The target was a deazaflavin-dependent oxidoreductase of the nitroreductase family.

Target sequence: MVKEEADLRQKLNIASEITLSVKGRKSGRDISRPVWFVHEGSTLYLLPVQGSNTNWYKNFQADPTLKISVNNGSETTVKGKPITDSSRVDDVVKKFKSKYGEGDVKKYYPKTDVAVEVPL

Starting nanobody (VHH) binder, numbered sequentially along the chain: QVQLVESGGGLVQPGGSLRLSCAASGFTVSDSFMTWVRQAPGKGPEWIAVIYHDGKTKRTDSTKGRFTISRDNAKNTLYLQMTSLKPEDTALYYCAKRKFPEPPADYRGPGTQVTVSS

Predicted complex (target, then binder):
Amino acid sequence: MVKEEADLRQKLNIASEITLSVKGRKSGRDISRPVWFVHEGSTLYLLPVQGSNTNWYKNFQADPTLKISVNNGSETTVKGKPITDSSRVDDVVKKFKSKYGEGDVKKYYPKTDVAVEVPL
Amino acid sequence: QVQLVESGGGLVQPGGSLRLSCAASGFTVSDSFMTWVRQAPGKGPEWIAVIYHDGKTKRTDSTKGRFTISRDNAKNTLYLQMTSLKPEDTALYYCAKRKFPEPPADYRGPGTQVTVSS
């Protein structure tokens, strides 16, 4: 388990995106999509594109178990925690701006009322 | 229109050095998350190094610190400095800017071939 977490951390350090899988709240099936992310220390941060209106975020609220993979690699099961405090969400937005650029983050994330943190 | 064009590849002997360049147009390199990727024949892509908008860099452990990503903002150009080249470094090298991941695609150039052989 610790070795697999260290391997994931190494892959995340050089990745532009991850594949995120969340259990569909009505279908019960995993629904996968690529997402941007920021990895800092032992924590992964996610921003839903439409904030709390984002489908995968709604599914995550029903079941916080997530699966992530990098570059078609093995899936790793993790648990996310919602971030709903506006100042903490703003901190996550700052992390995304530092990685991807302020212009792209403003362009692609029209609503930033929530974020997700994922202890690794 | 986003365009990336790599150059600086070629045939080099083991132990040699090369600096790869990636000239960008249609966007500002320093405003973006940028990557260097290599792909050897019959293998999947391997991400070598990344540079964040804020200038932070990270690189793959597999090259053992021999490759360094950098950028020149005045020339809107990304670089990969390669040293102590080995035959296993033989690959097509390209730079990339990740499109927003819905749907995922990279903007990338055609790549520059690096061949390490005696």
């Amino acid at each position: 388990m610790v070795k697999e977490e260290a391997d994931l951390r190494q892959k995340l350090n050089i990745a532009s995106e991850i594949t995120l899988s969340v259990k569909g709240r009505k279908s019960g099936r995993d629904i996968s999509r690529p997402v941007w992310f920021v990895h800092e220390g032992s924590t992964l941060y996610l921003l839903p594109v439409q904030g709390s209106n984002t489908n995968w975020y709604k599914n995550f609220q029903a079941d916080p178990t997530l699966k992530i993979s990098v570059n078609n690699g093995s899936e790793t099961t993790v648990k996310g925690k919602p971030i709903t405090d506006s100042s903490r969400v703003d901190d996550v937005v700052k992390k995304f701006k530092s990685k991807y650029g302020e212009g792209d983050v403003k362009k692609y994330y029209p609503k930033t009322d929530v974020a997700v943190e994922v202890p690794l | 229109q986003v365009q990336l064009v790599e150059s600086g590849g070629g045939l080099v002997q083991p132990g040699g050095s090369l600096r790869l360049s990636c000239a960008a147009s249609g966007f500002t390199v320093s405003d973006s998350f940028m990557t260097w990727v290599r792909q050897a024949p019959g293998k999947g892509p391997e991400w070598i190094a990344v540079i964040y908008h804020d200038g932070k860099t990270k690189r793959t452990d597999s090259t053992k610190g021999r490759f360094t990503i950098s950028r020149d903002n005045a020339k809107n150009t990304l670089y990969l400095q390669m040293t102590s080249l080995k035959p296993e470094d033989t690959a097509l090298y390209y730079c990339a800017k990740r499109k927003f991941p819905e749907p995922p695609a990279d903007y990338r150039g055609p790549g520059t071939q690096v061949t390490v052989s005696s």

All structures were predicted, and every binding outcome was inferred from them rather than measured.

The first trial changed binder arginine 98 to aspartate, and the variant was predicted to bind far worse. Arg98, in CDR3, had rested against target Ser16 and Glu17 and formed a salt bridge with the latter. The variant could not be placed reliably on the target, plausibly because an attractive charge pair had become a repulsive one. The starting design remained the current lead.

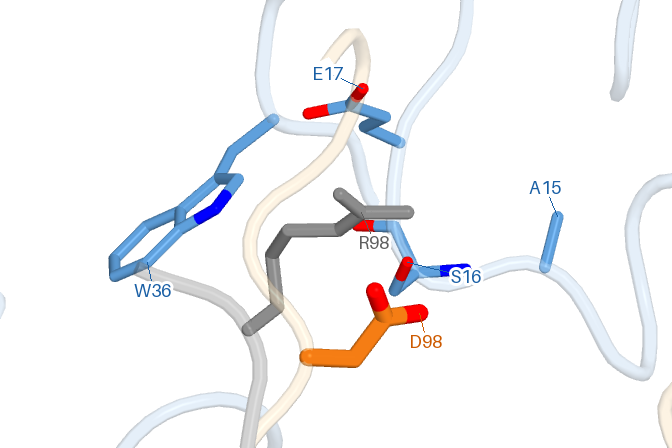
Arginine 98 (gray) to aspartate (orange), overlaid on the earlier pose, with target Ala15, Ser16, Glu17 and Trp36 (blue). These views use one predicted model apiece and draw its polar contacts as dashes; only those that persist from model to model count as bonds in the text.

Compared with the current lead, the binder carrying histidine 53 to serine showed a gain in predicted affinity. Ser53, in CDR2, kept the main-chain hydrogen bonds to target Ser98 and Lys99 but gave up the histidine's packing against Ser98 and Gly101. Binder Asp31 now reached target Gly101 and the backbone of Glu102, suggesting that the smaller side chain made room for CDR1. The substitution was carried forward.

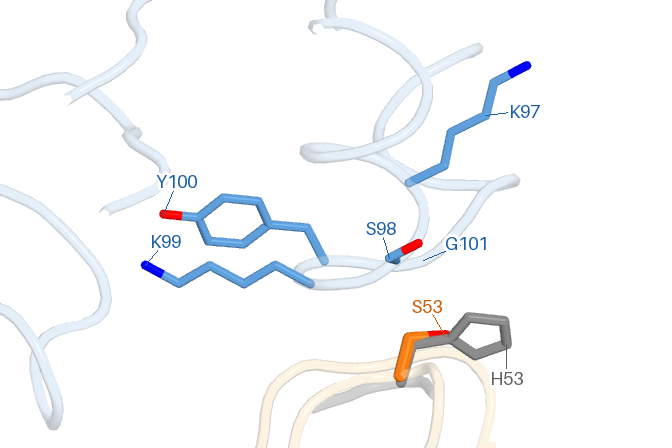
Histidine 53 to serine, with target Ser98, Lys99 and Gly101.

When the binder took on phenylalanine 33 to tyrosine and aspartate 54 to glycine, its modelled engagement was impaired. Tyr33, in CDR1, added hydrogen bonds to the backbone of target Ala15 and Ser16 but lost the packing against Ala15. Gly54 retained only the main-chain bond to target Ser98, and binder Asp31 no longer lay against target Gly101. The lost packing may have outweighed the new bonds, and neither substitution was kept.

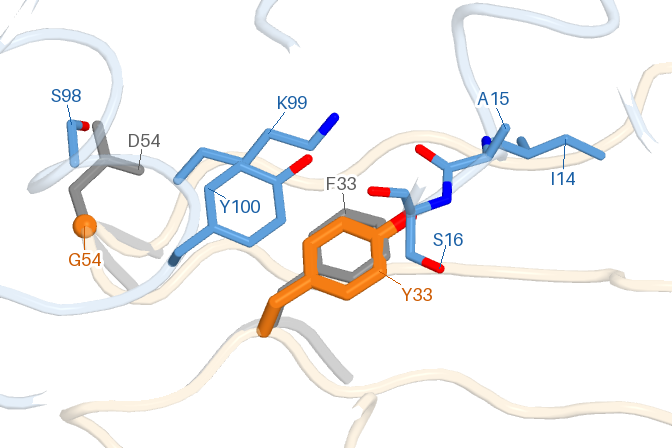
Phenylalanine 33 to tyrosine and aspartate 54 to glycine, with target Ala15, Ser16 and Ser98.

With phenylalanine 33 to tyrosine and arginine 98 to leucine, computed affinity was far lower than that of the current lead. No dependable binding arrangement emerged. Leucine could not replace the salt bridge to target Glu17, a likely cost, although this trial alone did not separate the substitutions.

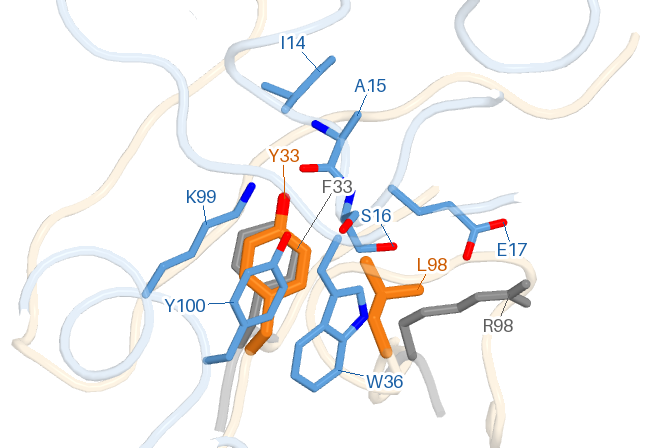
Phenylalanine 33 to tyrosine and arginine 98 to leucine, overlaid on the earlier pose, with target Ser16, Glu17 and Tyr100.

The variant with serine 53 to asparagine and phenylalanine 100 to histidine was predicted to bind far worse. In CDR3, Phe100 had contacted target Trp36, Val49, Tyr108 and Tyr109, a largely aromatic patch, whereas the more polar histidine reached only Trp36 and Tyr108. Asn53 kept its main-chain bonds and leaned on target Gly101, while binder Asp31 lost its contacts with target Gly101 and Glu102. Either substitution could have contributed.

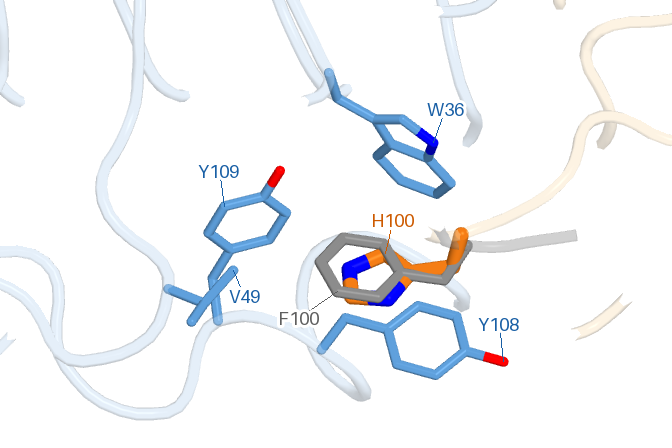
Phenylalanine 100 to histidine, with target Trp36, Val49, Tyr108 and Tyr109.

Relative to the current lead, the binder carrying tyrosine 52 to glutamine and arginine 98 to leucine showed a large loss of predicted affinity. The pair removed both a CDR2 ring that had lain against target Lys99 and the charge that had paired with target Glu17. The resulting complex was too uncertain to interpret, and the glutamine's own effect remained unknown.

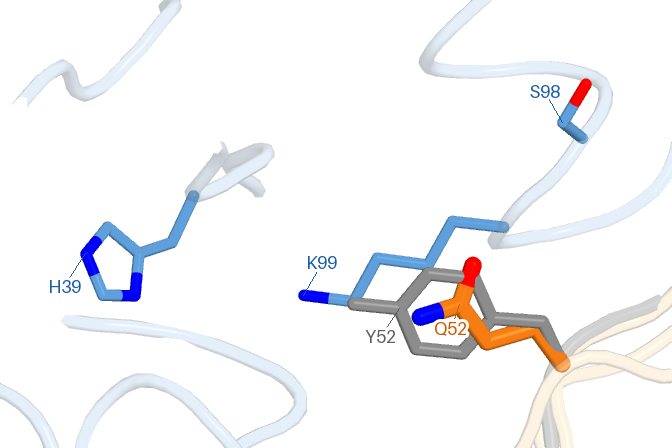
Tyrosine 52 to glutamine, overlaid on the earlier pose, with target His39, Ser98 and Lys99.

When the binder took on serine 53 to leucine, its expected engagement was severely impaired. Ser53 had bonded backbone to backbone with target Ser98 and Lys99, whereas the leucine variant found no convincing position. Together with the histidine and asparagine variants, this suggested that so close an approach left little room for a larger side chain.

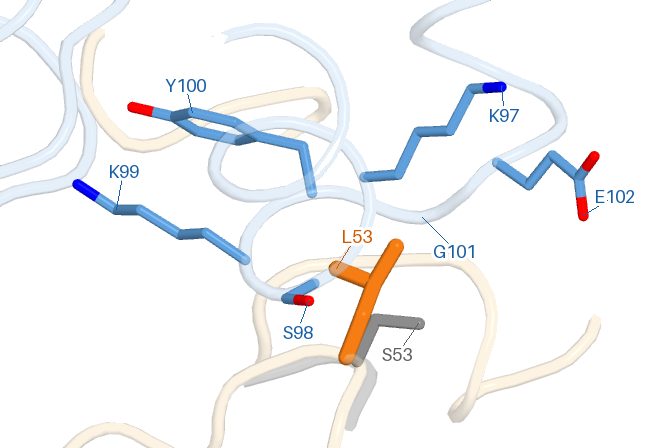
Serine 53 to leucine, overlaid on the earlier pose, with target Lys97 through Glu102.

For arginine 98 to leucine alone, predicted affinity was far lower than that of the current lead. The contact with target Ser16 and the salt bridge to Glu17 gave way to an unreliable complex. This substitution was thus sufficient for a loss like those in the paired trials that contained it, probably because a hydrocarbon side chain could not complement the carboxylate.

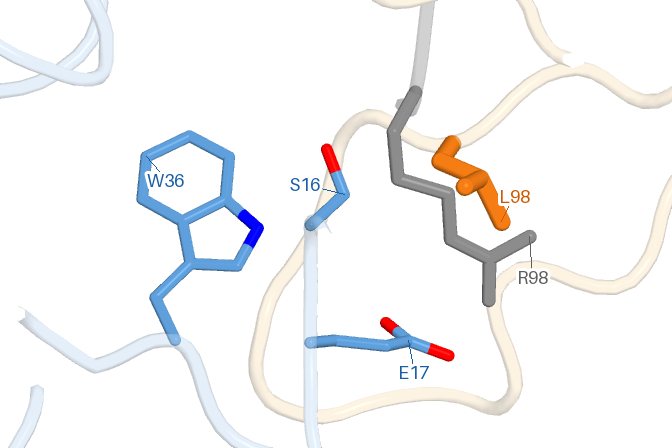
Arginine 98 to leucine, with target Ser16, Glu17 and Trp36.

The variant combining serine 53 to leucine with aspartate 54 to threonine was computed to bind far worse. Both original residues had hydrogen-bonded to the backbone of target Ser98, and their replacement left the binder's placement uncertain. Leu53 had done the same by itself, so little could be concluded about threonine.

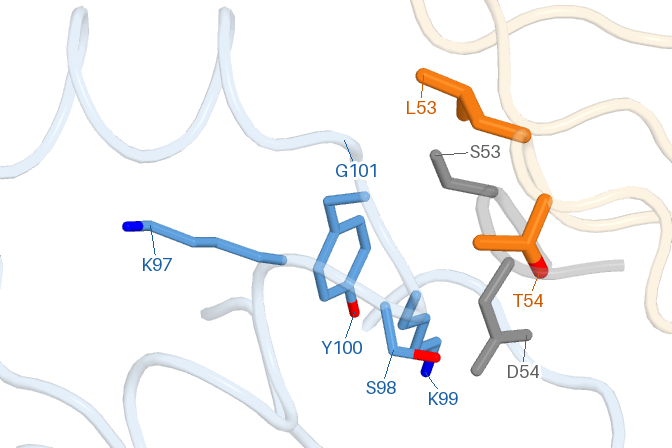
Serine 53 to leucine and aspartate 54 to threonine, with target Lys97 through Gly101.

Against the current lead, the binder carrying aspartate 31 to glutamate and glycine 55 to arginine showed a loss of modelled affinity. Asp31 had sat against target Gly101 and hydrogen-bonded to the backbone of Glu102 and Gly103, but Glu31 only grazed target Tyr100 and Gly101. Binder position 55, in CDR2, made no persistent contact in either form. The longer acid may have misplaced its carboxylate, although an effect of the arginine was not excluded.

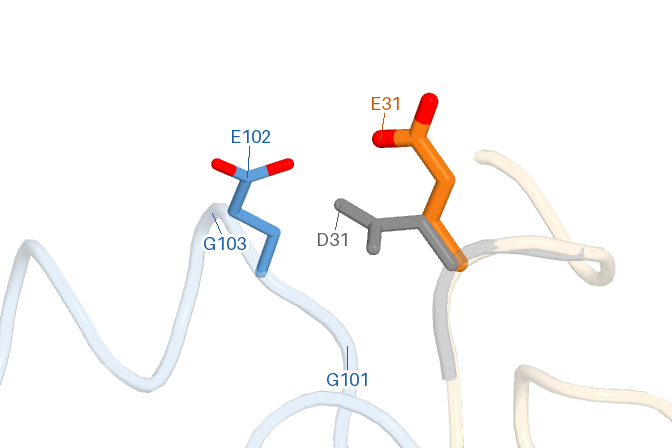
Aspartate 31 to glutamate, with target Gly101, Glu102 and Gly103.

When the binder took on proline 103 to threonine, its predicted engagement was enhanced. Pro103 had made no lasting contact, and Thr103 only brushed target Glu17 and Pro34, but other CDR3 contacts shifted. Binder Arg98 traded packing against target Ser16 for Trp36, binder Pro101 gained target Val49 and Tyr108, and binder Phe100 left target Trp36 and Val49. Removing the rigid proline perhaps let the loop settle differently. This variant became the current lead.

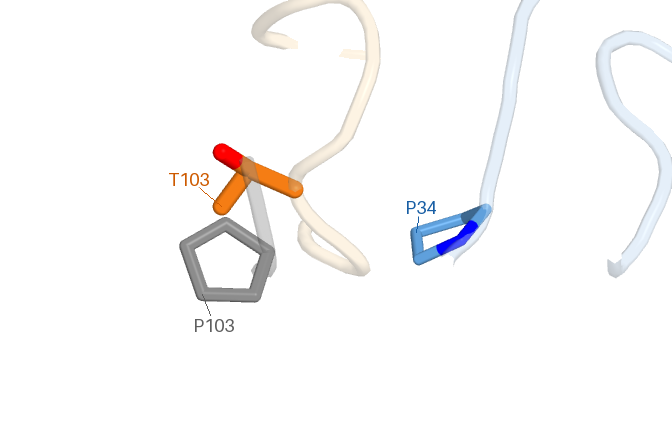
Proline 103 to threonine, with target Pro34.

With arginine 98 to lysine and alanine 105 to glycine, computed affinity was higher than that of the current lead. Lys98 preserved the salt bridge to target Glu17 and the packing against Glu17 and Trp36, and also reached Ser16. Binder Glu102 gained a hydrogen bond to the backbone of target Val49. Binder position 105 had no stable contact before or after, though glycine may have loosened CDR3. Both substitutions were retained, with their separate contributions unresolved.

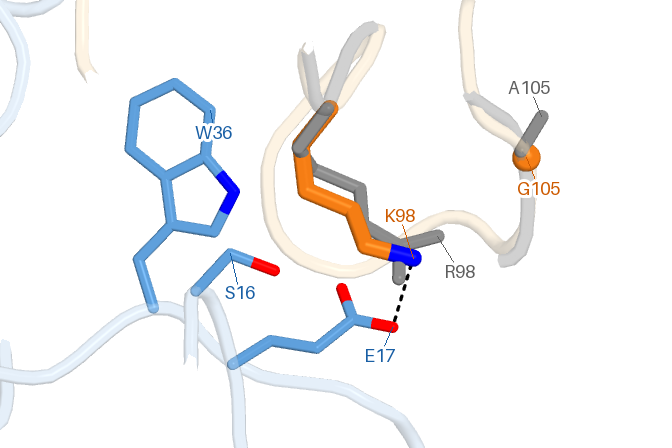
Arginine 98 to lysine and alanine 105 to glycine, with target Ser16, Glu17 and Trp36.

The phenylalanine 33 to tryptophan variant was predicted to bind worse. The larger ring met the same target residues, Ala15, Ser16, Lys99 and Tyr100, so the contacts did not explain the decline. Phenylalanine was kept.

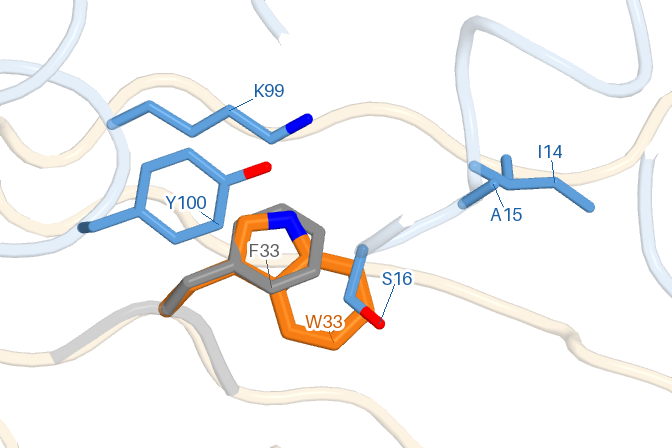
Phenylalanine 33 to tryptophan, with target Ala15, Ser16, Lys99 and Tyr100.

Compared with the current lead, the binder carrying threonine 103 to isoleucine and proline 104 to aspartate showed essentially no change in predicted affinity. Isoleucine, like threonine, only skimmed target Pro34. Binder Asp104 lost the proline's packing against that residue and brought a like charge near target Glu17. Elsewhere, binder Asp61 lost contact with target Gln10, while a new backbone hydrogen bond between binder Lys99 and target Tyr108 possibly compensated. The pair was not adopted.

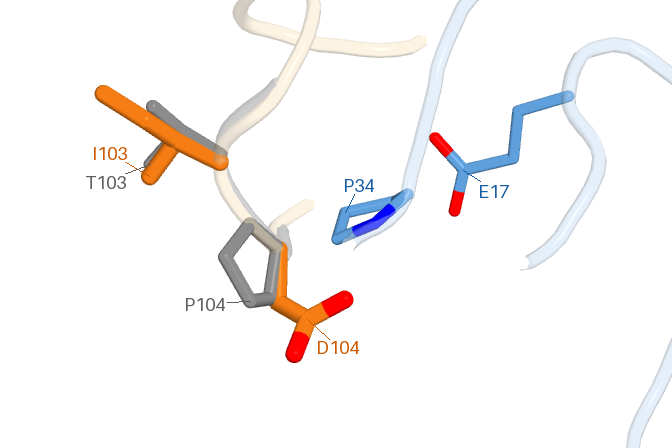
Threonine 103 to isoleucine and proline 104 to aspartate, with target Glu17 and Pro34.

When the binder took on aspartate 54 to serine, its modelled engagement was roughly preserved. Serine maintained the packing and main-chain bond with target Ser98 and added another hydrogen bond to it, while binder Lys99 gained a backbone hydrogen bond with target Tyr108. These additions brought no evident benefit, and Asp54 stayed.

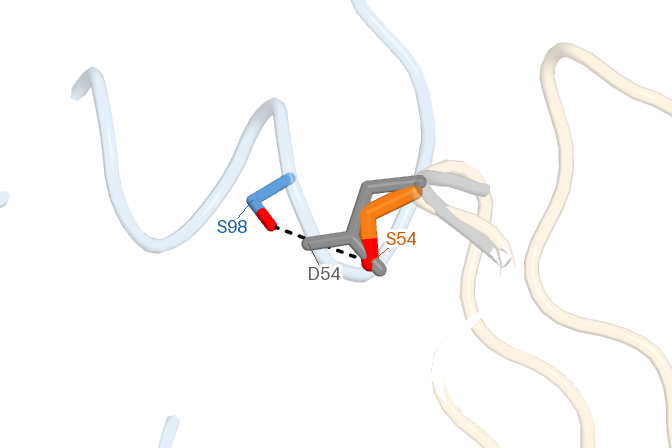
Aspartate 54 to serine, with target Ser98.

For threonine 103 to valine, predicted affinity was about the same as that of the current lead. Both similarly shaped side chains made only glancing contact with target Pro34, suggesting that the hydroxyl mattered little. Threonine was retained.

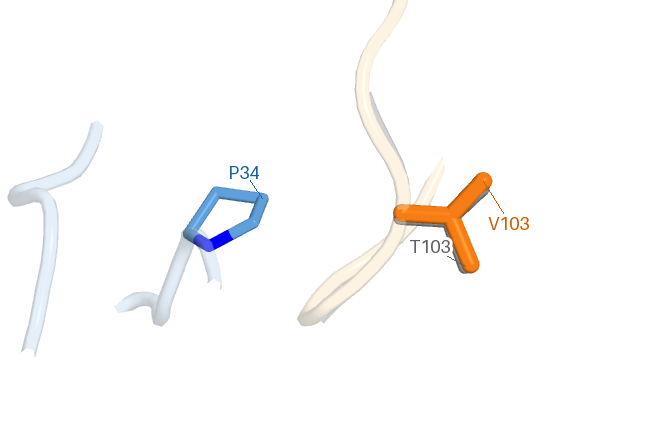
Threonine 103 to valine, with target Pro34.

The best design overall combined histidine 53 to serine, arginine 98 to lysine, proline 103 to threonine and alanine 105 to glycine, and was predicted to bind far better than the starting nanobody.

Final sequence: QVQLVESGGGLVQPGGSLRLSCAASGFTVSDSFMTWVRQAPGKGPEWIAVIYSDGKTKRTDSTKGRFTISRDNAKNTLYLQMTSLKPEDTALYYCAKKKFPETPGDYRGPGTQVTVSS

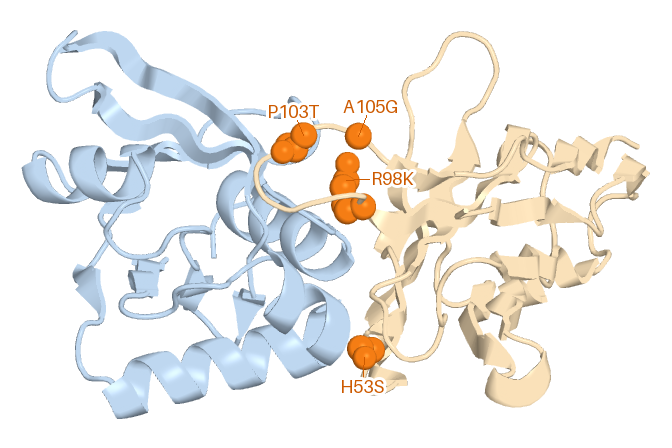
The final complex, with the target pale blue, the binder pale orange and side chains that differ from the start as orange spheres.

Overall, the predictions favored a positive charge at binder position 98, facing target Glu17, and a small serine at position 53, where CDR2 met the backbone of target Ser98 and Lys99. In CDR1 they favored Phe33 against target Ala15, Ser16, Lys99 and Tyr100 and, less certainly, the short acid Asp31 beside target Gly101 to Gly103. Binder Phe100 and Pro101 together covered the target's aromatic patch, and position 103 did better as threonine than as proline, with valine serving about equally well. Contacts never varied directly included binder Trp47 and Val50 with target Ile14, binder Lys97 with target Asp104, and binder Glu102 with target Pro34, Val49 and Trp56.

The predictions disfavored aspartate or leucine at binder position 98, leucine or histidine at 53, and tryptophan at 33. Binder Glu31, Tyr33, Gly54 and His100 also warranted caution, but had appeared only alongside other substitutions.